The target is a DUF732 domain-containing protein from Actinomycetes.

Target sequence: MKRLLLLAGLSAMVGLAAPAHAAPSGVDGQFLATLSGAGLSHRASDQATVSAGRAVCQLMDAGLSPMDTVVAVQATNPGFTIQTAGQFAAISTAHYCPEHM

Starting nanobody, numbered sequentially along the chain: EVQLVESGGGLVQPGGSLRLSCAASGGNADLNRAGWFRQAPGKEREFVAAINGYKGKTAYADSVKGRFTISADNSKNTAYLQMNSLKPEDTAVYYCAKFRPDGSLDWGQGTLVTVSS

Backbone model:
Amino acid sequence: MKRLLLLAGLSAMVGLAAPAHAAPSGVDGQFLATLSGAGLSHRASDQATVSAGRAVCQLMDAGLSPMDTVVAVQATNPGFTIQTAGQFAAISTAHYCPEHM
Amino acid sequence: EVQLVESGGGLVQPGGSLRLSCAASGGNADLNRAGWFRQAPGKEREFVAAINGYKGKTAYADSVKGRFTISADNSKNTAYLQMNSLKPEDTAVYYCAKFRPDGSLDWGQGTLVTVSS
């Protein structure tokens, strides 16, 4: 009987399912906590917020200026002032690419 | 005044490819510092890709790195976004933007990309 093949397929999924809902840890968790403490957590998900923070570093690594980076942050976070966008960029840099400070 | 016009959006199945174009015209139409952004329904606009033609460098959001490629053709004042291995989560309106020297952005009107089986 082929019942064992179905059960084997289900067993492989236990270890993989948990990470989809786990709280972020390491540098991502520290970044998110710092943003929350500064009142800058406005995106729909933690993944989107981390991606926005890493984008700051990606833009600077490509040689776009700090001002271009702040403008991009403001453009992707409606309701951010230039001040708030600058604060987000500084927090992102401090966590993900401190060599640009 | 510069005008940016995106084209090339459409409906595509998962795993498919699309190439978006952004044609600049009018005032200062160069796209030496330009980018692509996207906005999915009910979500904030997010960064996708940028090009710095003066430095010969590009940048990508982590979610698209290795799948999307930004380029520009200065002879045509046109930027491109090659999108490969498309996923349902890539569904969005895609906007071209030009980084102005004064610290602002010029925007296109957007082109819709739908990735659905």
């Amino acid at each position: 009987m082929k019942r064992l093949l179905l059960l084997a397929g289900l067993s492989a999924m236990v270890g993989l399912a948990a990470p989809a809902h786990a709280a972020p840890s390491g540098v991502d968790g520290q970044f998110l906590a710092t943003l929350s403490g500064a009142g800058l957590s406005h995106r729909a998900s933690d993944q989107a917020t981390v991606s926005a923070g890493r984008a700051v570093c990606q833009l600077m690594d490509a040689g776009l200026s700090p001002m271009d980076t702040v403008v991009a942050v403001q453009a992707t976070n409606p309701g951010f002032t230039i001040q708030t966008a600058g604060q987000f960029a500084a927090i992102s840099t401090a966590h993900y690419c401190p060599e640009h400070m | 005044e510069v005008q940016l016009v995106e084209s090339g959006g459409g409906l595509v199945q998962p795993g498919g490819s699309l190439r978006l174009s952004c044609a600049a015209s009018g005032g200062n139409a160069d796209l030496n510092r330009a980018g692509w952004f996207r906005q999915a329904p009910g979500k904030e606009r997010e960064f996708v890709a940028a090009i710095n033609g003066y430095k010969g460098k590009t940048a990508y959001a982590d979610s698209v790195k290795g799948r999307f490629t930004i380029s520009a053709d200065n002879s045509k004042n046109t930027a491109y976004l090659q999108m490969n291995s498309l996923k349902p989560e890539d569904t969005a309106v895609y906007y071209c933007a030009k980084f102005r020297p004064d610290g602002s952005l010029d925007w296109g009107q957007g082109t819709l990309v739908t990735v659905s089986s």

The structures and effects described here come from a prediction model, not from measurement, and real binding may differ.

The first round tries Arg33Met + Lys57Arg. If the binder takes on this pair, its engagement with the target will likely be impaired. In CDR1, Arg33 rests against the target's Leu64 and forms a salt bridge with its Asp68; neutral methionine keeps only the leucine contact. In CDR2, arginine meets the target's Ala62 just as Lys57 does. The lost salt bridge is the likelier cause, though the two substitutions are not separated. The starting design remains the parent.

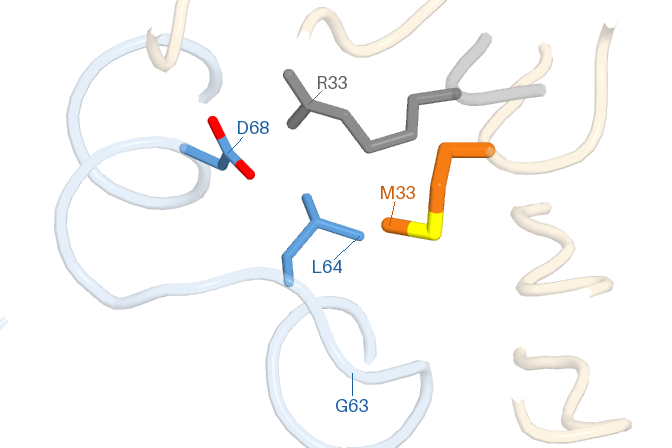
Arg33Met near Gly63, Leu64 and Asp68, with the old side chain in gray, the new one in orange and target residues in blue. The close-ups each come from a single predicted structure, whose polar contacts are dashed; the discussion ignores those that don't recur across predictions.

Round two moves to CDR3 with Phe99Arg. Predicted binding drops sharply. The parent's Phe99 lies against the target's Asp68, so a positive charge might seem a natural partner, yet the model can no longer place the binder with confidence. The flat, nonpolar ring may supply a fit that flexible arginine cannot.

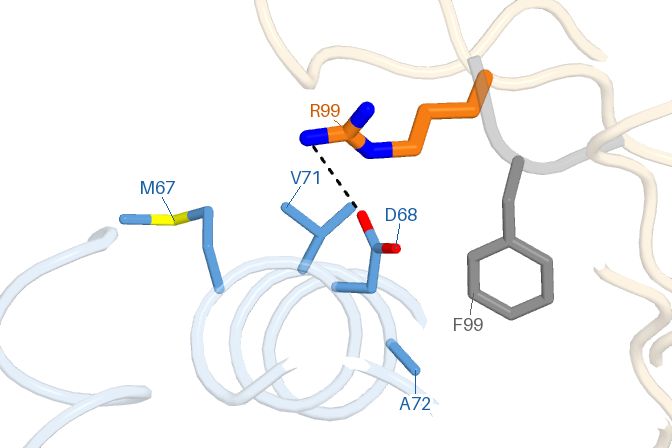
Phe99Arg beside the target's Met67, Asp68, Val71 and Ala72.

What Ala50Phe + Lys57Leu produces in round three is much weaker predicted binding. In the parent's CDR2, Ala50 only grazes the target's Leu59 and Leu64, while Lys57 contacts its Ala62. More hydrophobic side chains look suited to these neighbours, but no reliable complex emerges. Phenylalanine may overfill the space, although the leucine could also be responsible.

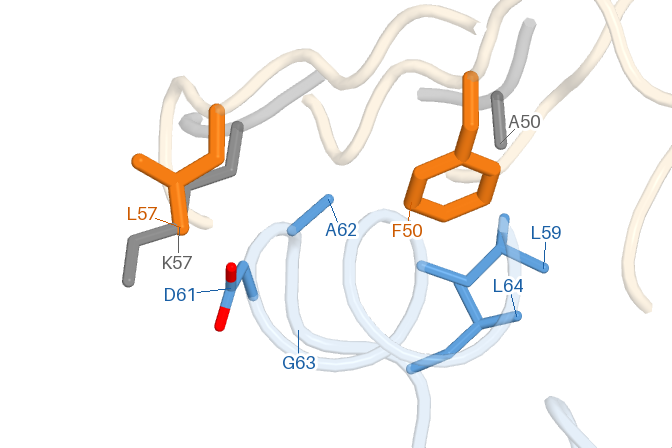
Ala50Phe + Lys57Leu with the target's Leu59, Ala62 and Leu64.

Round four tests Ser104Leu, and our calculations indicate that it strongly disfavors complex formation. Ser104, in CDR3, just brushes the target's Val71. Leucine could in principle enlarge that contact, but the binder's placement becomes uncertain. Perhaps the loop needs a small or polar residue here to hold its shape.

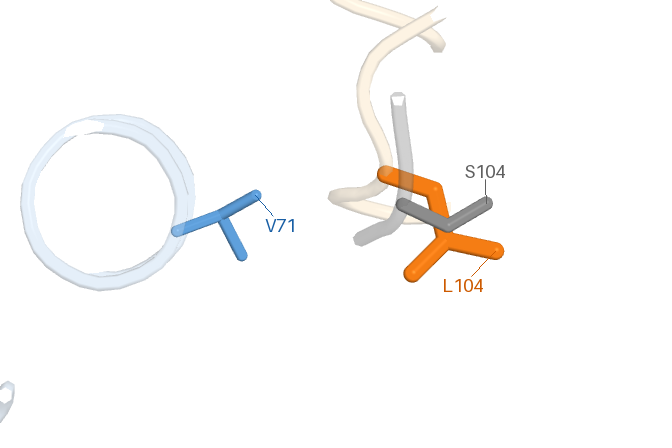
Ser104Leu next to the target's Val71.

If the binder takes on Phe99Tyr, in round five, its engagement will likely be badly impaired. Tyrosine keeps the ring that sits against the target's Asp68 and adds only a hydroxyl, yet the model finds no convincing way to dock it. Aromatic character alone seems insufficient, and the site may have no room for a polar tip.

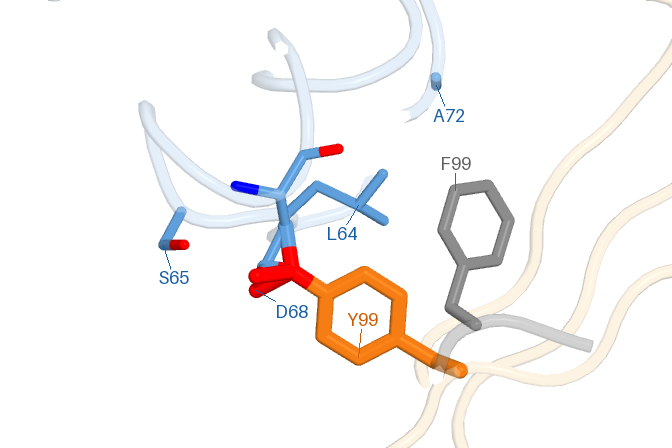
Phe99Tyr among the target's Leu64, Ser65, Asp68 and Ala72.

Round six brings Thr58Ile to CDR2, and modelled binding falls steeply. Thr58 has only a glancing contact with the target's Ala62, which hardly explains why the variant has no dependable binding mode. Isoleucine trades a hydroxyl for hydrophobic bulk, so it may disturb the binder's own local structure.

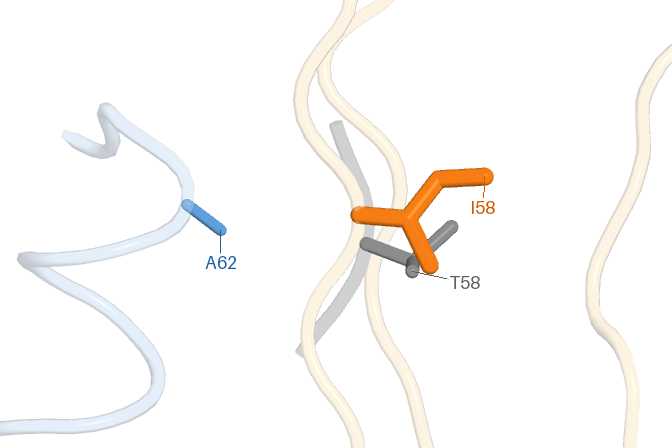
Thr58Ile near the target's Ala62.

What round seven's Phe99Asp + Leu105Phe produces is far weaker expected binding. The parent sets Phe99 against the target's Asp68 and Leu105 against its Val71; the variant has no trustworthy arrangement on the target. One substitution puts a negative charge near another, and the other enlarges an existing hydrophobic contact. This round alone cannot divide the blame.

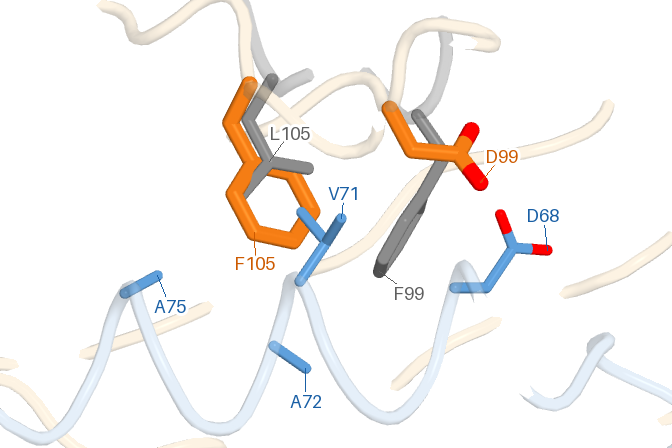
Phe99Asp + Leu105Phe laid onto the parent's pose, with the target's Asp68, Val71, Ala72 and Ala75.

For Arg33His + Lys57Arg in round eight, our calculations indicate that complex formation is heavily disfavored. The parent's contacts with the target's Leu64, Asp68 and Ala62 give way to an uncertain placement. Round one also carries Arg57 and still docks, which points to histidine for the additional damage. Short and mostly uncharged, it is probably a poor partner for Asp68 and may also suit Leu64 less well than methionine does.

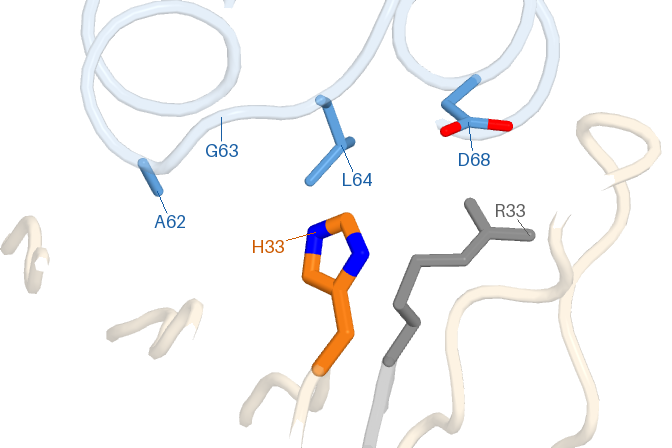
Arg33His with the target's Ala62, Gly63, Leu64 and Asp68.

Round nine combines Lys55Tyr + Phe99Tyr, and the binder's engagement will likely be greatly reduced. In the parent, Lys55 of CDR2 leans on the target's Gly63 and Phe99 on its Asp68, but the double variant cannot be positioned reliably. Phe99Tyr does this by itself, so we learn only that Tyr55 does not rescue it.

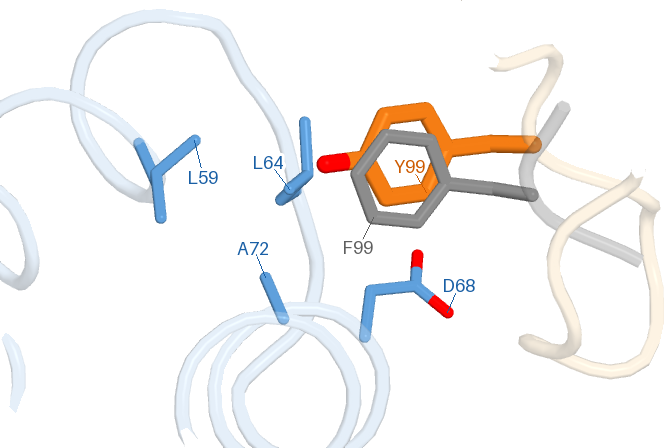
Phe99Tyr beside the target's Leu59, Leu64, Asp68 and Ala72.

Given Phe99Asn in round ten, computed binding drops a long way. Asparagine could in principle hydrogen-bond to the target's Asp68, but no credible complex forms in the model. A small amide probably leaves much of the ring's space unfilled.

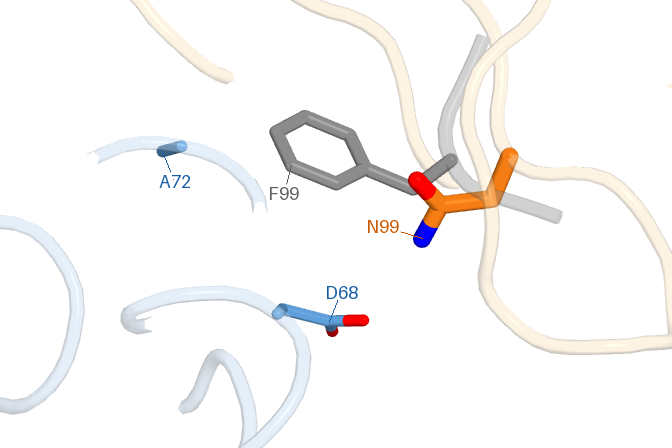
Phe99Asn laid onto the parent's pose, near the target's Asp68 and Ala72.

What Phe99Asp produces on its own, in round eleven, is much weaker predicted binding, again without a settled orientation. It removes the ring from beside the target's Asp68 and likely adds charge repulsion. This substitution is enough to account for round seven, leaving the effect of Leu105Phe unknown.

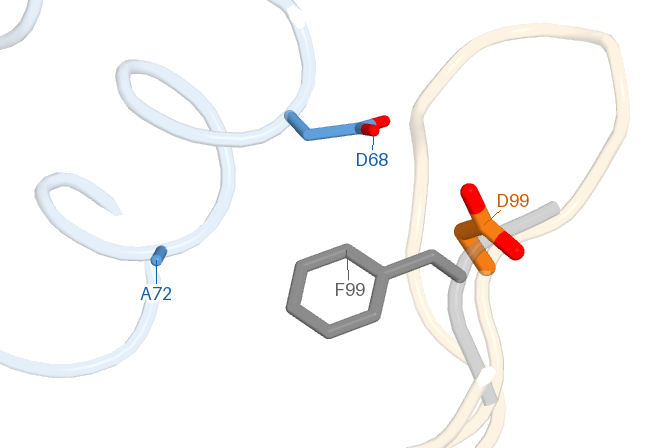
Phe99Asp laid onto the parent's pose, with the target's Asp68 and Ala72.

Round twelve tries Leu105Trp, which our calculations indicate strongly disfavors the complex. Leu105 in CDR3 makes a nonpolar contact with Val71 on a target helix, and with tryptophan the model loses confidence in the docking. The rigid double ring may be too large to sit against that helix. With no substitution kept so far, the parent is still the starting design.

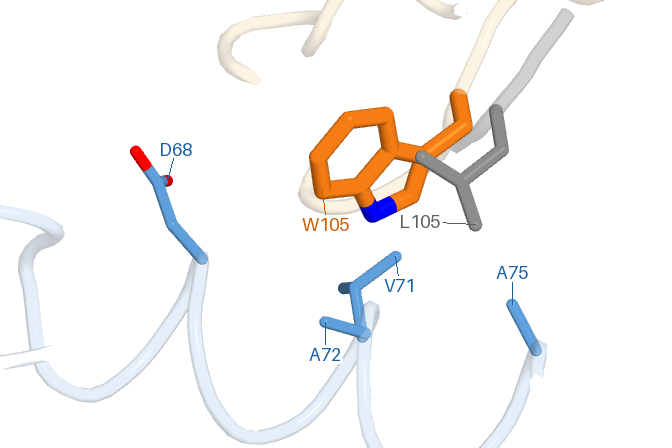
Leu105Trp alongside the target's Asp68, Val71, Ala72 and Ala75.

If the binder takes on Arg33Lys, in round thirteen, its engagement will likely be greatly enhanced. Like arginine, lysine lies against the target's Leu64 and forms a salt bridge with its Asp68, so the contacts alone do not explain the gain. Its slimmer tip may fit more easily. Together with the methionine and histidine variants, this suggests a need for both a hydrocarbon stem and a positive charge. The Lys33 design becomes the parent.

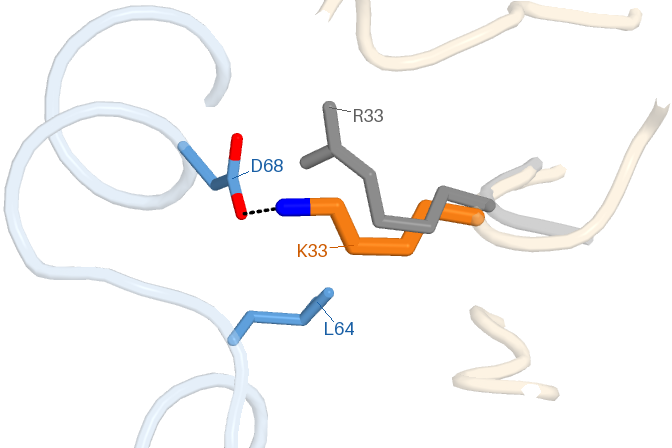
Arg33Lys with the target's Leu64 and Asp68.

Round fourteen puts Phe99Met into the new parent, and predicted binding plunges. Methionine is hydrophobic and similar in size to the ring it replaces beside the target's Asp68, yet the complex becomes poorly defined. Since charged, polar and other aromatic replacements also fare badly, the site appears to need phenylalanine's particular shape as well as its nonpolar surface.

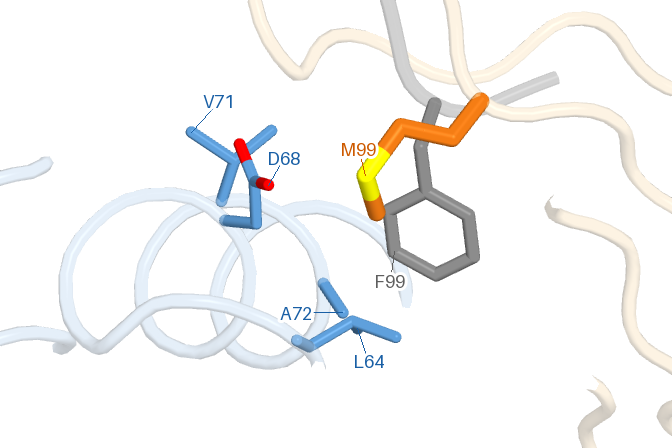
Phe99Met among the target's Leu64, Asp68, Val71 and Ala72.

What Leu31Phe produces in round fifteen is essentially unaltered predicted binding. Neither side chain at this CDR1 position makes a consistent contact with the target, so the extra aromatic surface probably has nothing to work against. The parent keeps Leu31.

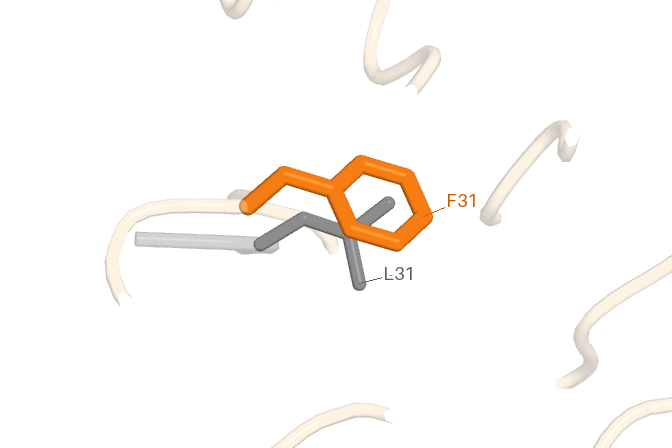
Leu31Phe, with no target residue close enough to be drawn.

Round sixteen tests Gly103Ser in CDR3, and our calculations indicate that it favors complex formation. Gly103 only skims the target's Met67 and Val71. Serine settles against Met67 and Asp68 and hydrogen-bonds to both the side chain and the backbone of Asp68. The binder's Phe99 also gains a contact with the target's Ala72. A small hydroxyl-bearing residue seems to fill the gap while giving the aspartate another polar partner. Ser103 joins Lys33 in the parent.

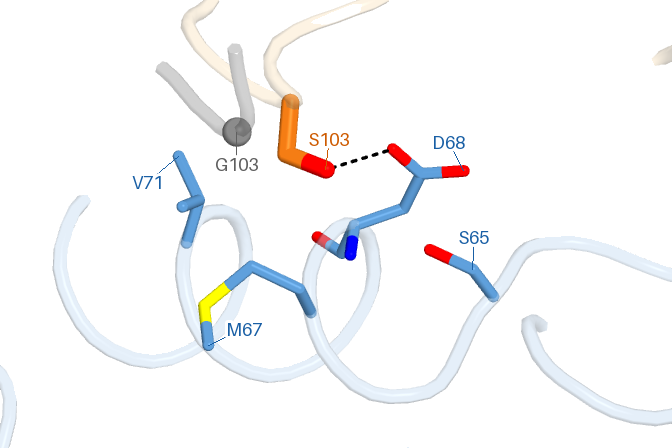
Gly103Ser near the target's Ser65, Met67, Asp68 and Val71.

If the binder takes on Gly53Thr + Thr58Ser, in round seventeen, its engagement will likely be enhanced. Position 53 has no lasting target contact before or after, and Ser58 touches the target's Ala62 as lightly as threonine does. The differences appear nearby. The binder's Asn52 loses a hydrogen bond to the backbone of the target's Ala62 but nestles against its Gly63. The binder's Ala59 reaches the target's Asp61, and the backbone of the binder's Tyr60 hydrogen-bonds to the target's Gln58. This suggests a small resettling of CDR2, for which neither substitution can be credited alone. Both are kept.

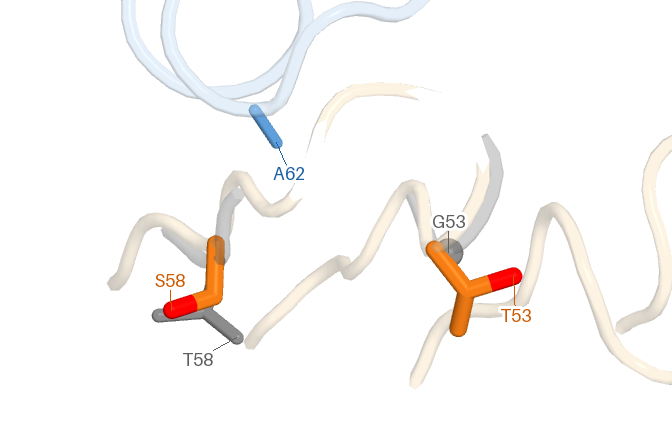
Gly53Thr + Thr58Ser with the target's Ala62.

The best design overall carries Arg33Lys + Gly53Thr + Thr58Ser + Gly103Ser. It has a confidently modelled interface and is predicted to bind far better than the starting nanobody.

Final sequence: EVQLVESGGGLVQPGGSLRLSCAASGGNADLNKAGWFRQAPGKEREFVAAINTYKGKSAYADSVKGRFTISADNSKNTAYLQMNSLKPEDTAVYYCAKFRPDSSLDWGQGTLVTVSS

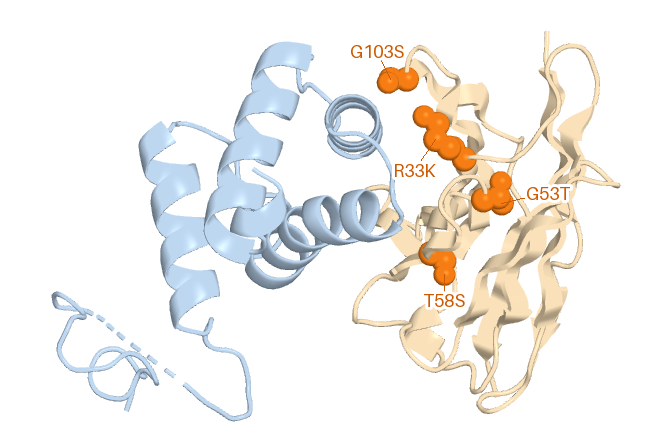
The whole final complex, with the target in pale blue, the binder in pale orange and side chains that differ from the start as orange spheres.

The predictions favor a binder that surrounds the target's Asp68 with complementary partners. Position 33 does best with lysine, which bridges to the aspartate and lies along the target's Leu64. Position 103 benefits from serine and its hydrogen bonds. Position 99 calls for phenylalanine, touching the target's Leu64, Asp68 and Ala72, and position 105 suits a moderately sized leucine against its Val71.

In CDR2, the modelled interface has Asn52, Lys55 and Lys57 meeting the target's Ala62 and Gly63, with Thr53 and Ser58 favored as a pair. The binder's Ala59, Tyr60 backbone and Asp62 gather around the target's Gln58. The framework adds Phe47 against the target's Ala55, Gln58 and Leu59, Phe37 and Arg45 against its Thr76, and a salt bridge from Glu44 to its Arg43, though these framework residues are never varied.

The predictions argue against replacing Phe99, giving up the positive charge at 33, or adding hydrophobic bulk at 58, 104 or 105, and possibly at 50. On this surface they reward small changes that preserve the existing fit.